# Substitutions in a minibinder against a Bacteroidota lipocalin

The target is a lipocalin family protein from Bacteroidota.

Target sequence: MKKLMCLLSIAILTGAGCSKKDKTETCPVTKESVAGSYRLVAFKMNGVDALDLTFQTCTKDDIVTLKADGTYDYTDAGVSCDPSSNSTGSWTLSGNTFTIDYFPFPLTIQSFDCSNLSGTAVYSGVNIEATFRKQ

Starting binder: MSEEMRKIMKEIYEEAEEKRASLSNEELLEWMYEKFKERMSEEDFKEFRKNSLDYMVELAKLLQ

The predicted pose of the binder on its target:
Amino acid sequence: MKKLMCLLSIAILTGAGCSKKDKTETCPVTKESVAGSYRLVAFKMNGVDALDLTFQTCTKDDIVTLKADGTYDYTDAGVSCDPSSNSTGSWTLSGNTFTIDYFPFPLTIQSFDCSNLSGTAVYSGVNIEATFRKQ
Amino acid sequence: MSEEMRKIMKEIYEEAEEKRASLSNEELLEWMYEKFKERMSEEDFKEFRKNSLDYMVELAKLLQ
Repeated sequence: MKKLMCLLSIAILTGAGCSKKDKTETCPVTKESVAGSYRLVAFKMNGVDALDLTFQTCTKDDIVTLKADGTYDYTDAGVSCDPSSNSTGSWTLSGNTFTIDYFPFPLTIQSFDCSNLSGTAVYSGVNIEATFRKQ
Repeated sequence: MSEEMRKIMKEIYEEAEEKRASLSNEELLEWMYEKFKERMSEEDFKEFRKNSLDYMVELAKLLQ
């Protein structure tokens, strides 16, 4: 008795996990869509996380505000670097090629999910990966 | 860059070449950074941190 053949209830597990909210947001890589205020949140050199080693706390908290007219403001937020690093400059976007006077190298944009702008570069033989997050 | 800072960087580069056979890339980059912090004067290390992109790019060339 009770061997209940096993309660084929096991079949009940099927199908329950099919629904996913796994939607990947994407936005056009255009000046109008990219415009906004950003902070650097990821930076890798040859695949190794180098964000905190490369950027001081007074630099990591800074905000880069990209304006649709091709200019940007750099705002030294939080603890200011000495001397203050507030500045203005130019940025461009042509196809997926992103330039900004803040970096001595262009970035090839790999993805933009409306909030995270990620790109790569090769600088002096080193592979760079950088992600800016819209604020 | 001061003459002392340049000398320290060269010494650490040479030591890092010997170390990289026994360390992961992440360990090597952190090891080099800690040696710069340890050996440089406070003023030289502050200047290293202020201009660190180009310095860190040079260190990253030792990564495989």

All structures and effects here are computed, with each variant judged by how its predicted interface scores rather than by an experiment.

## Helix 3 and its surroundings

The first substitution is V to W at position 57, in the binder's helix 3, where the valine sits against target M45, Y123 and V126. This variant scores far below the starting design, and the model cannot place it with confidence. A valine enclosed by three strand residues probably leaves too little room for an indole ring.

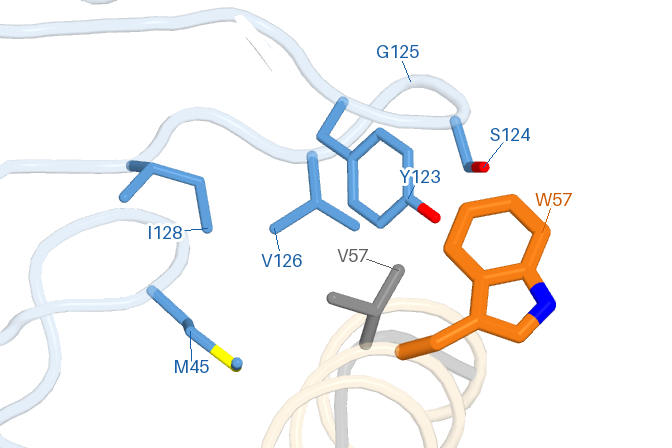
V to W at binder position 57, laid onto the earlier pose near target M45, Y123 and V126, with the old side chain gray, the new one orange and target residues blue. Throughout, dashed lines are the polar contacts of just the one model drawn; the description keeps to bonds found in a majority of the models.

Next is K to R at position 46, a helix 3 lysine that only grazes target Q56. The variant scores level with the starting design and is not kept. The arginine finds no lasting partner, while binder Y33 gains a hydrogen bond to target Q56. Exchanging one positive residue for another at the rim seems to matter little.

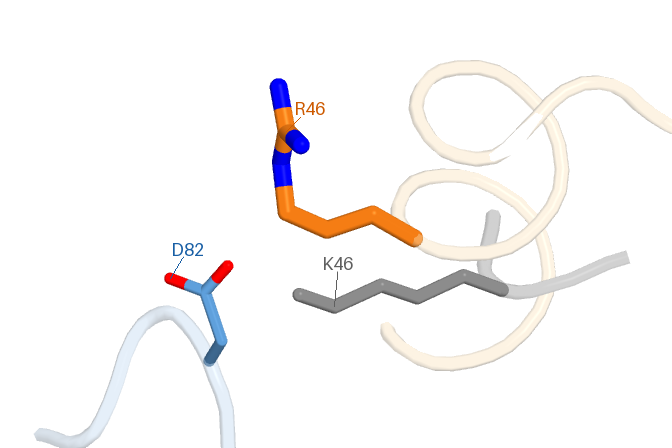
K to R at binder position 46, with target D82.

Three substitutions then come together: Y to L at position 33, D to M at position 54 and V to R at position 57. Binder Y33 rests on target L53, binder D54 hydrogen-bonds to target Y123, and binder V57 meets target M45, Y123 and V126. The result is far below the starting design, with no reliable pose. Putting a long, charged arginine in a hydrophobic site is a plausible cause, but methionine also cannot replace the aspartate's hydrogen bond, and the effects are not separable.

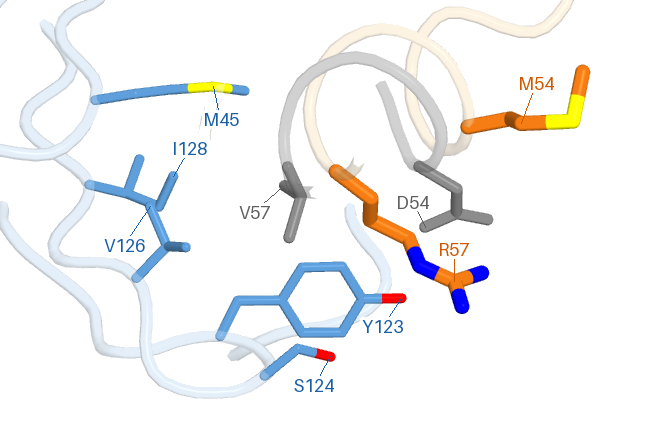
V to R at binder position 57 and D to M at position 54, laid onto the earlier pose near target M45, Y123 and V126.

## Helix 2 and the target's loops

F to M at position 36 changes a helix 2 residue that has no consistent contact with the target. It scores above the starting design and becomes the best design so far. The methionine stays off the target too, so the contacts do not explain the gain. A flexible side chain might let the binder's helices settle differently.

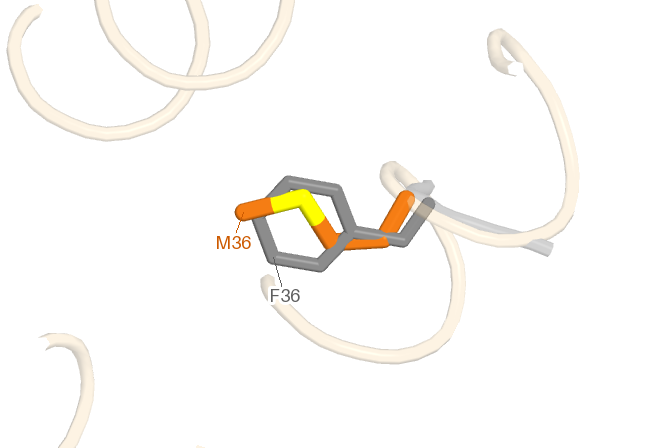
F to M at binder position 36, with no target residue close enough to draw.

With M36 in place, the next variant has L to D at position 29, where the leucine lies against target V48 and L53. This scores below the best design so far. The aspartate forms a salt bridge with target K60 but also sits against the like charge of target D52, and the pose shifts. Binder Y13, M32 and L53 pick up contacts, while E26, Y33 and the A60 backbone lose theirs. The salt bridge apparently does not make up for losing a hydrophobic partner for the target's loop.

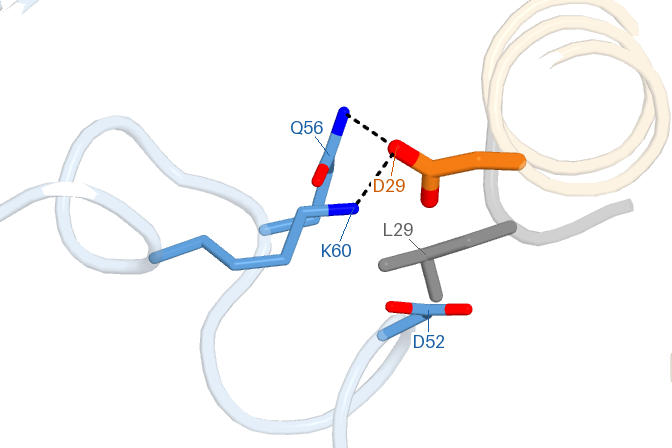
L to D at binder position 29, with the old binder laid onto the new pose near target D52, Q56 and K60.

Another variant combines L to W at position 29, E to L at position 30 and L to M at position 53. Binder L29 covers target V48 and L53, and E30 just reaches target L53. In helix 3, the binder's own L53 fits against target F43, T54 and P104. The combination falls far below the best design so far and has no dependable placement. All three new residues are hydrophobic, which suggests that shape matters as well as greasiness, though the responsible substitution is unknown.

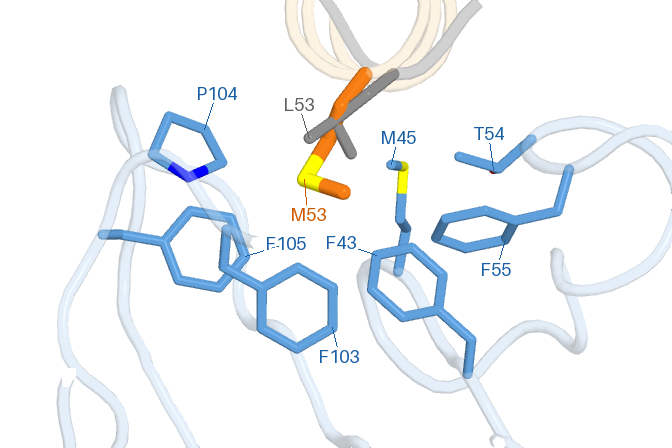
L to M at binder position 53, near target F43, T54, P104 and F105.

E to D at position 26 shortens a helix 2 side chain that leans on target V48. It scores far below the best design so far. The aspartate no longer holds any target contact, although binder K61 gains a hydrogen bond to the backbone of target S124. Aspartate carries its charge closer to the backbone and suits helices less well than glutamate, and either property could contribute.

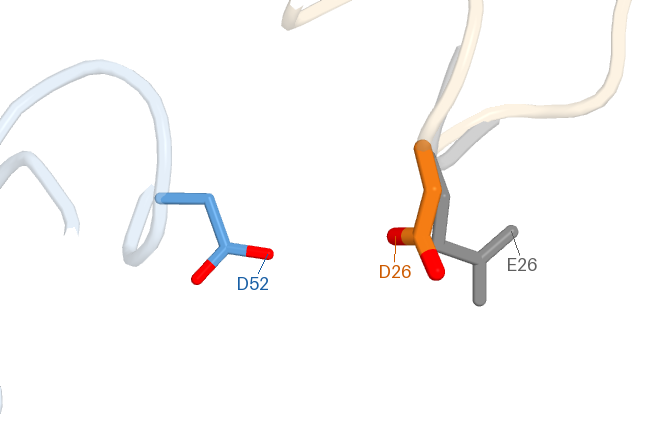
E to D at binder position 26, with the old binder laid onto the new pose near target D52.

The same glutamate beside target V48 is then changed another way, E to A at position 26. Here the score is essentially unchanged from the best design so far, and the substitution is not kept. Alanine only brushes V48, so the glutamate's charge and reach look dispensable. The aspartate result therefore probably reflects something about aspartate itself, beyond the lost contact.

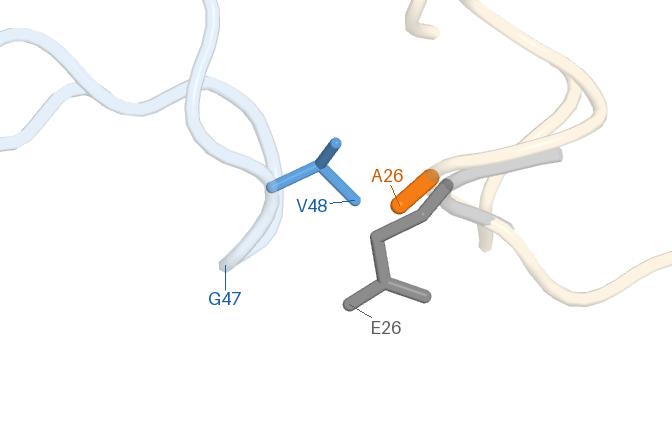
E to A at binder position 26, with target G47 and V48.

## Along helix 3 and at the start of helix 2

The next variant makes V to I at position 57, A to F at position 60 and Q to L at position 64. Binder V57 contacts target M45, Y123 and V126. Binder A60 nestles against target M45 and V126, with its backbone hydrogen-bonded to target N46, while Q64 has no regular partner. This set lands far below the best design so far, and its pose is uncertain. A phenyl ring replacing a close-fitting methyl group is the likeliest problem, but isoleucine is not tested alone and could also crowd the site.

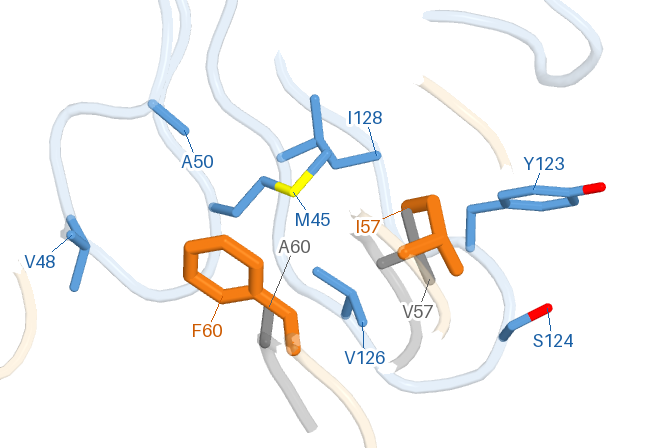
V to I at binder position 57 and A to F at position 60, near target M45, V48, Y123 and V126.

N to P at position 25 alters a residue early in helix 2 that makes only glancing contact with target V48. The variant scores about even with the best design so far and is left behind. Proline's contact with V48 is just as light. The first turn of a helix often accepts proline, which may explain the tolerance.

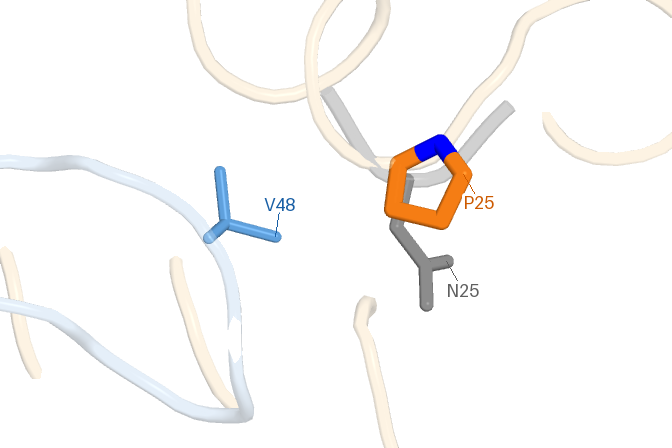
N to P at binder position 25, with target V48.

Back in helix 3, K to H at position 61 replaces a lysine lying against target S124. The score comes in below the best design so far. Histidine hydrogen-bonds to the S124 backbone and touches target V126, so the contacts alone do not account for the drop. A rigid ring may fit this edge less comfortably than a flexible chain.

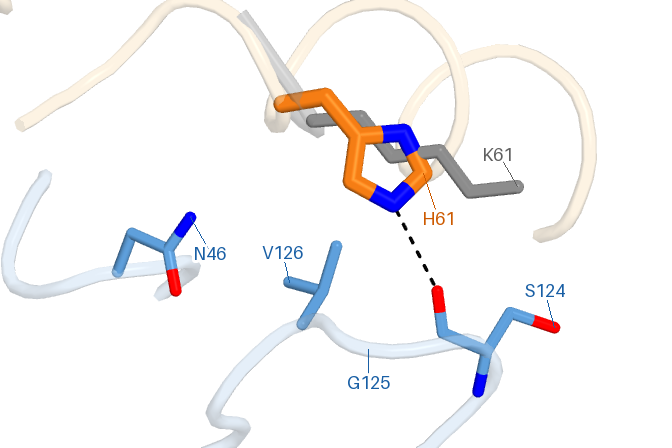
K to H at binder position 61, near target N46, S124, G125 and V126.

M to W at position 56 changes the helix 3 residue that fits among target M45, L53 and T54. It scores far below the best design so far, and no trustworthy pose emerges. Methionine can bend to fill the space between strand and loop, whereas tryptophan is probably too broad and stiff.

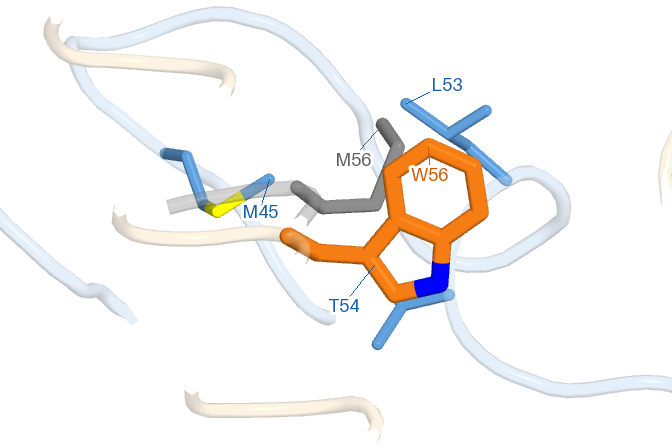
M to W at binder position 56, with target M45, L53 and T54.

Then come Y to F at position 33, S to Y at position 52 and K to R at position 61, all together. Binder Y33 contacts target L53, S52 hydrogen-bonds to the backbone of target T54, and K61 lies along target S124. The variant ends up far below the best design so far, without a convincing placement. Two substitutions are conservative, so suspicion falls on a tyrosine in place of a small residue close to the target backbone, though nothing isolates it.

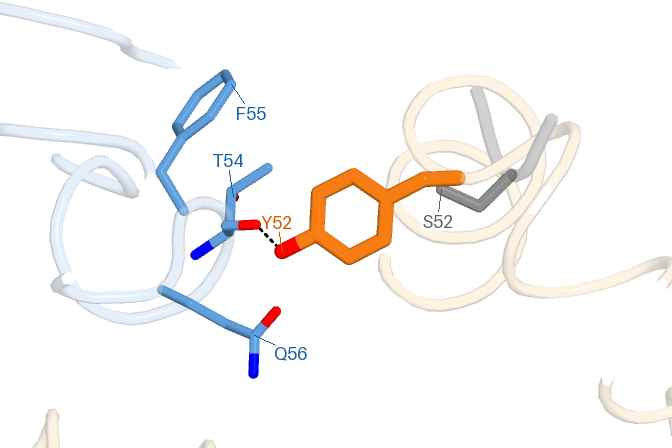
S to Y at binder position 52, with target T54, F55 and Q56.

R to Y at position 49 replaces a helix 3 arginine that hydrogen-bonds to the backbone of target L53 and rests against target Q56. This one scores below the best design so far. Tyrosine keeps the Q56 contact but loses the hydrogen bond. Arginine's long reach and multiple donors are likely a better match for the loop's backbone carbonyls.

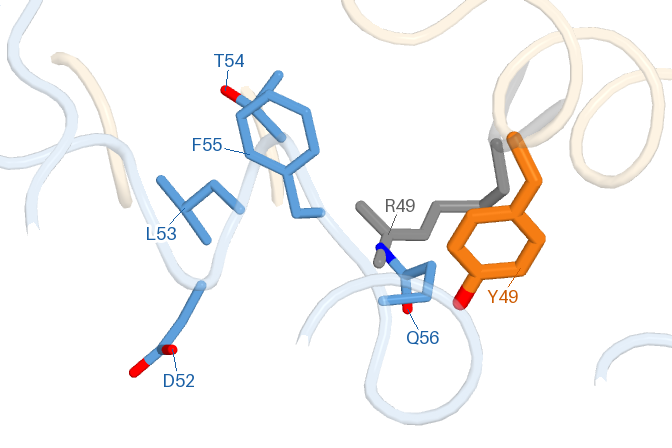
R to Y at binder position 49, beside the target stretch from D52 to Q56.

K to F at position 61 returns to the lysine beside target S124. Its score is far below the best design so far. Phenylalanine contacts target S124 and G125, and the binder shifts. Binder N25 and L28 gain contacts around target L53, but E26 and Y33 lose theirs and S52 loses its hydrogen bond. Together with the histidine result, this suggests that rings sit poorly here.

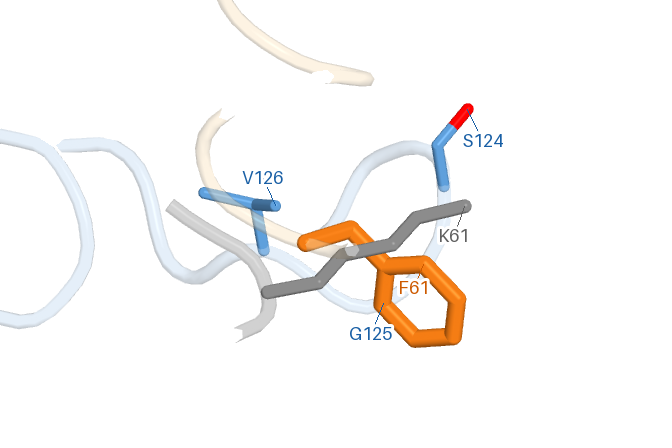
K to F at binder position 61, with target S124, G125 and V126.

## The N-terminus and the contact faces of both helices

M to P at position 1 changes the binder's N-terminal residue, which makes no sustained target contact. The variant scores above the best design so far and takes its place, carrying P1 and M36 forward. Proline does not engage the target either, so the contacts offer no explanation.

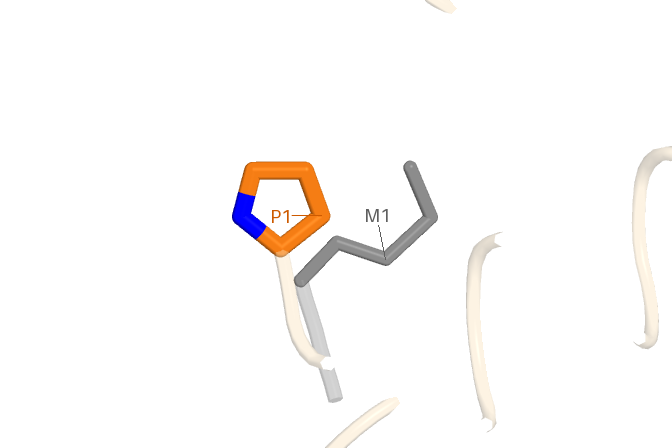
M to P at binder position 1, with no target residue close enough to draw.

The following variant has Y to D at position 33, L to Y at position 53 and D to L at position 54. Binder Y33 touches target L53 and hydrogen-bonds to target Q56. Binder L53 sits against target F43, T54 and P104, and D54 hydrogen-bonds to target Y123. Against the best design so far it scores far below, and the model finds no secure pose. Any of the three could be responsible: one puts a charge beside a leucine, one enlarges a well-surrounded side chain, and one removes a hydrogen bond.

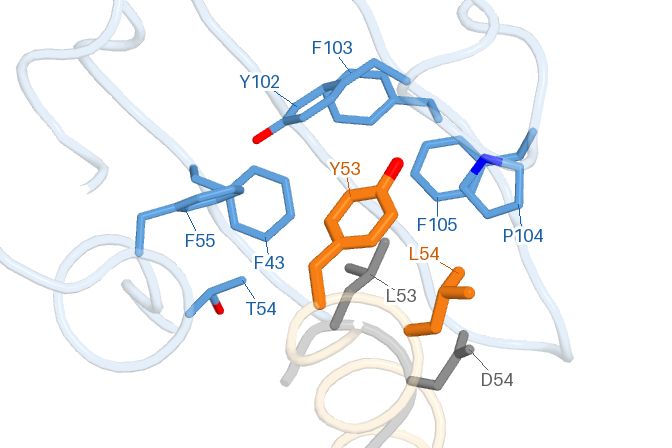
L to Y at binder position 53 and D to L at position 54, near target F43, T54, P104 and F105.

Three alanines go in together: E to A at position 26, S to A at position 52 and L to A at position 63. Binder E26 and L63 both contact target V48, while S52 touches target T54 and hydrogen-bonds to its backbone. This scores above the best design so far, and all three are kept. A26 still meets V48, A52 rests on T54 without the hydrogen bond, and A63 leaves the interface. Binder L53 now reaches target Y123, and binder K61 touches target V126 and hydrogen-bonds to the S124 backbone. Small, helix-friendly residues may let helix 3 seat more closely. Alanine at 26 alone is neutral in an earlier background, but no single substitution can be given the credit.

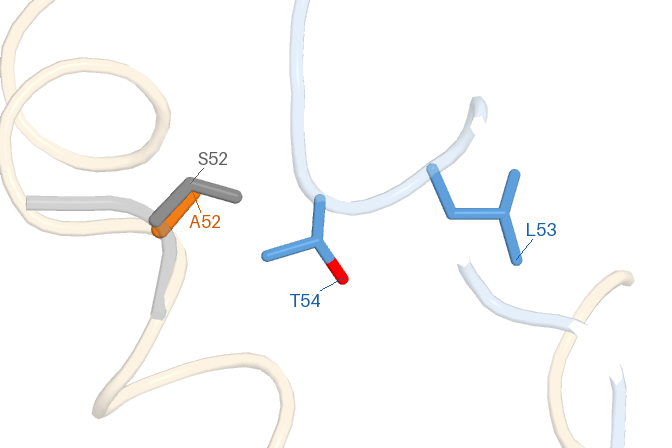
S to A at binder position 52, with target L53 and T54.

Another set is M to Q at position 32, R to E at position 49 and K to E at position 50. Binder M32 and K50 have no stable target contacts, and R49 by now only skims target Q56. The variant scores far below the best design so far. Binder Q32 stays off the target, E49 lies against target Q56, and E50 just reaches target D82. Two charge reversals near an acidic part of the target could be unfavorable, and glutamine at 32 might disturb the binder's own packing.

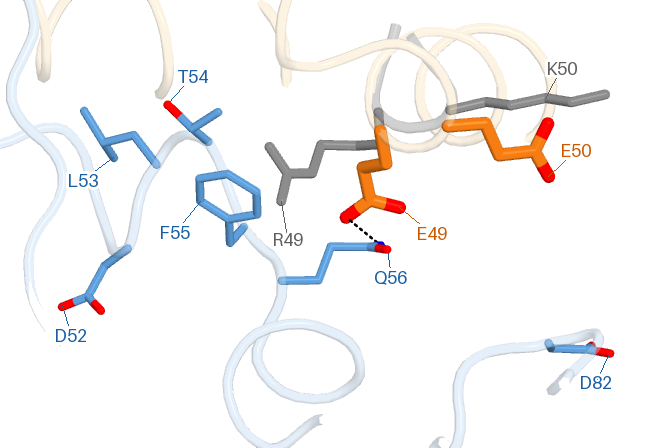
R to E at binder position 49 and K to E at position 50, near target D52, Q56 and D82.

## What the target's binding face wants

The best design overall is the three-alanine variant, with P1, A26, M36, A52 and A63. It scores far above the starting design, and its interface is confidently predicted.

Final binder: PSEEMRKIMKEIYEEAEEKRASLSNAELLEWMYEKMKERMSEEDFKEFRKNALDYMVELAKLAQ

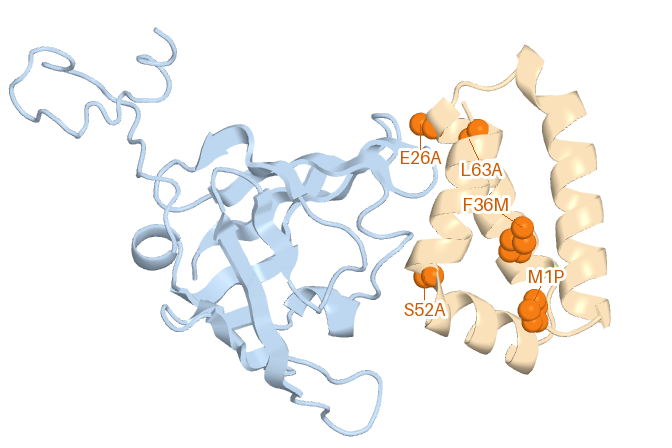
The whole final complex, with the target pale blue, the binder pale orange and the side chains that differ from the start as orange spheres.

The predictions favor a helix 3 face of small and medium hydrophobic residues. Binder L53 meets target F43, P104, F105 and Y123, and flexible M56 fits among target M45, L53 and T54. Compact V57 and A60 cover target M45 and V126, while a small residue at binder position 52 suits target T54. From helix 2, binder L29 and Y33 give hydrophobic cover to target L53, and L29 and A26 meet target V48.

Polar contacts line the edge: binder D54 with target Y123, binder K61 with the target S124 backbone, and binder Q64 and the A60 backbone with target N46. Arginine is preferred to tyrosine at binder position 49, although it is not a firm contact in the final model.

In the binder, the predictions argue against tryptophan at 56 or 57, rings at 61, and aspartate at 26 or 29. Bulky residues at 52, 53 or 60 and acidic ones at 49 and 50 also look risky, though that evidence comes only from combined substitutions.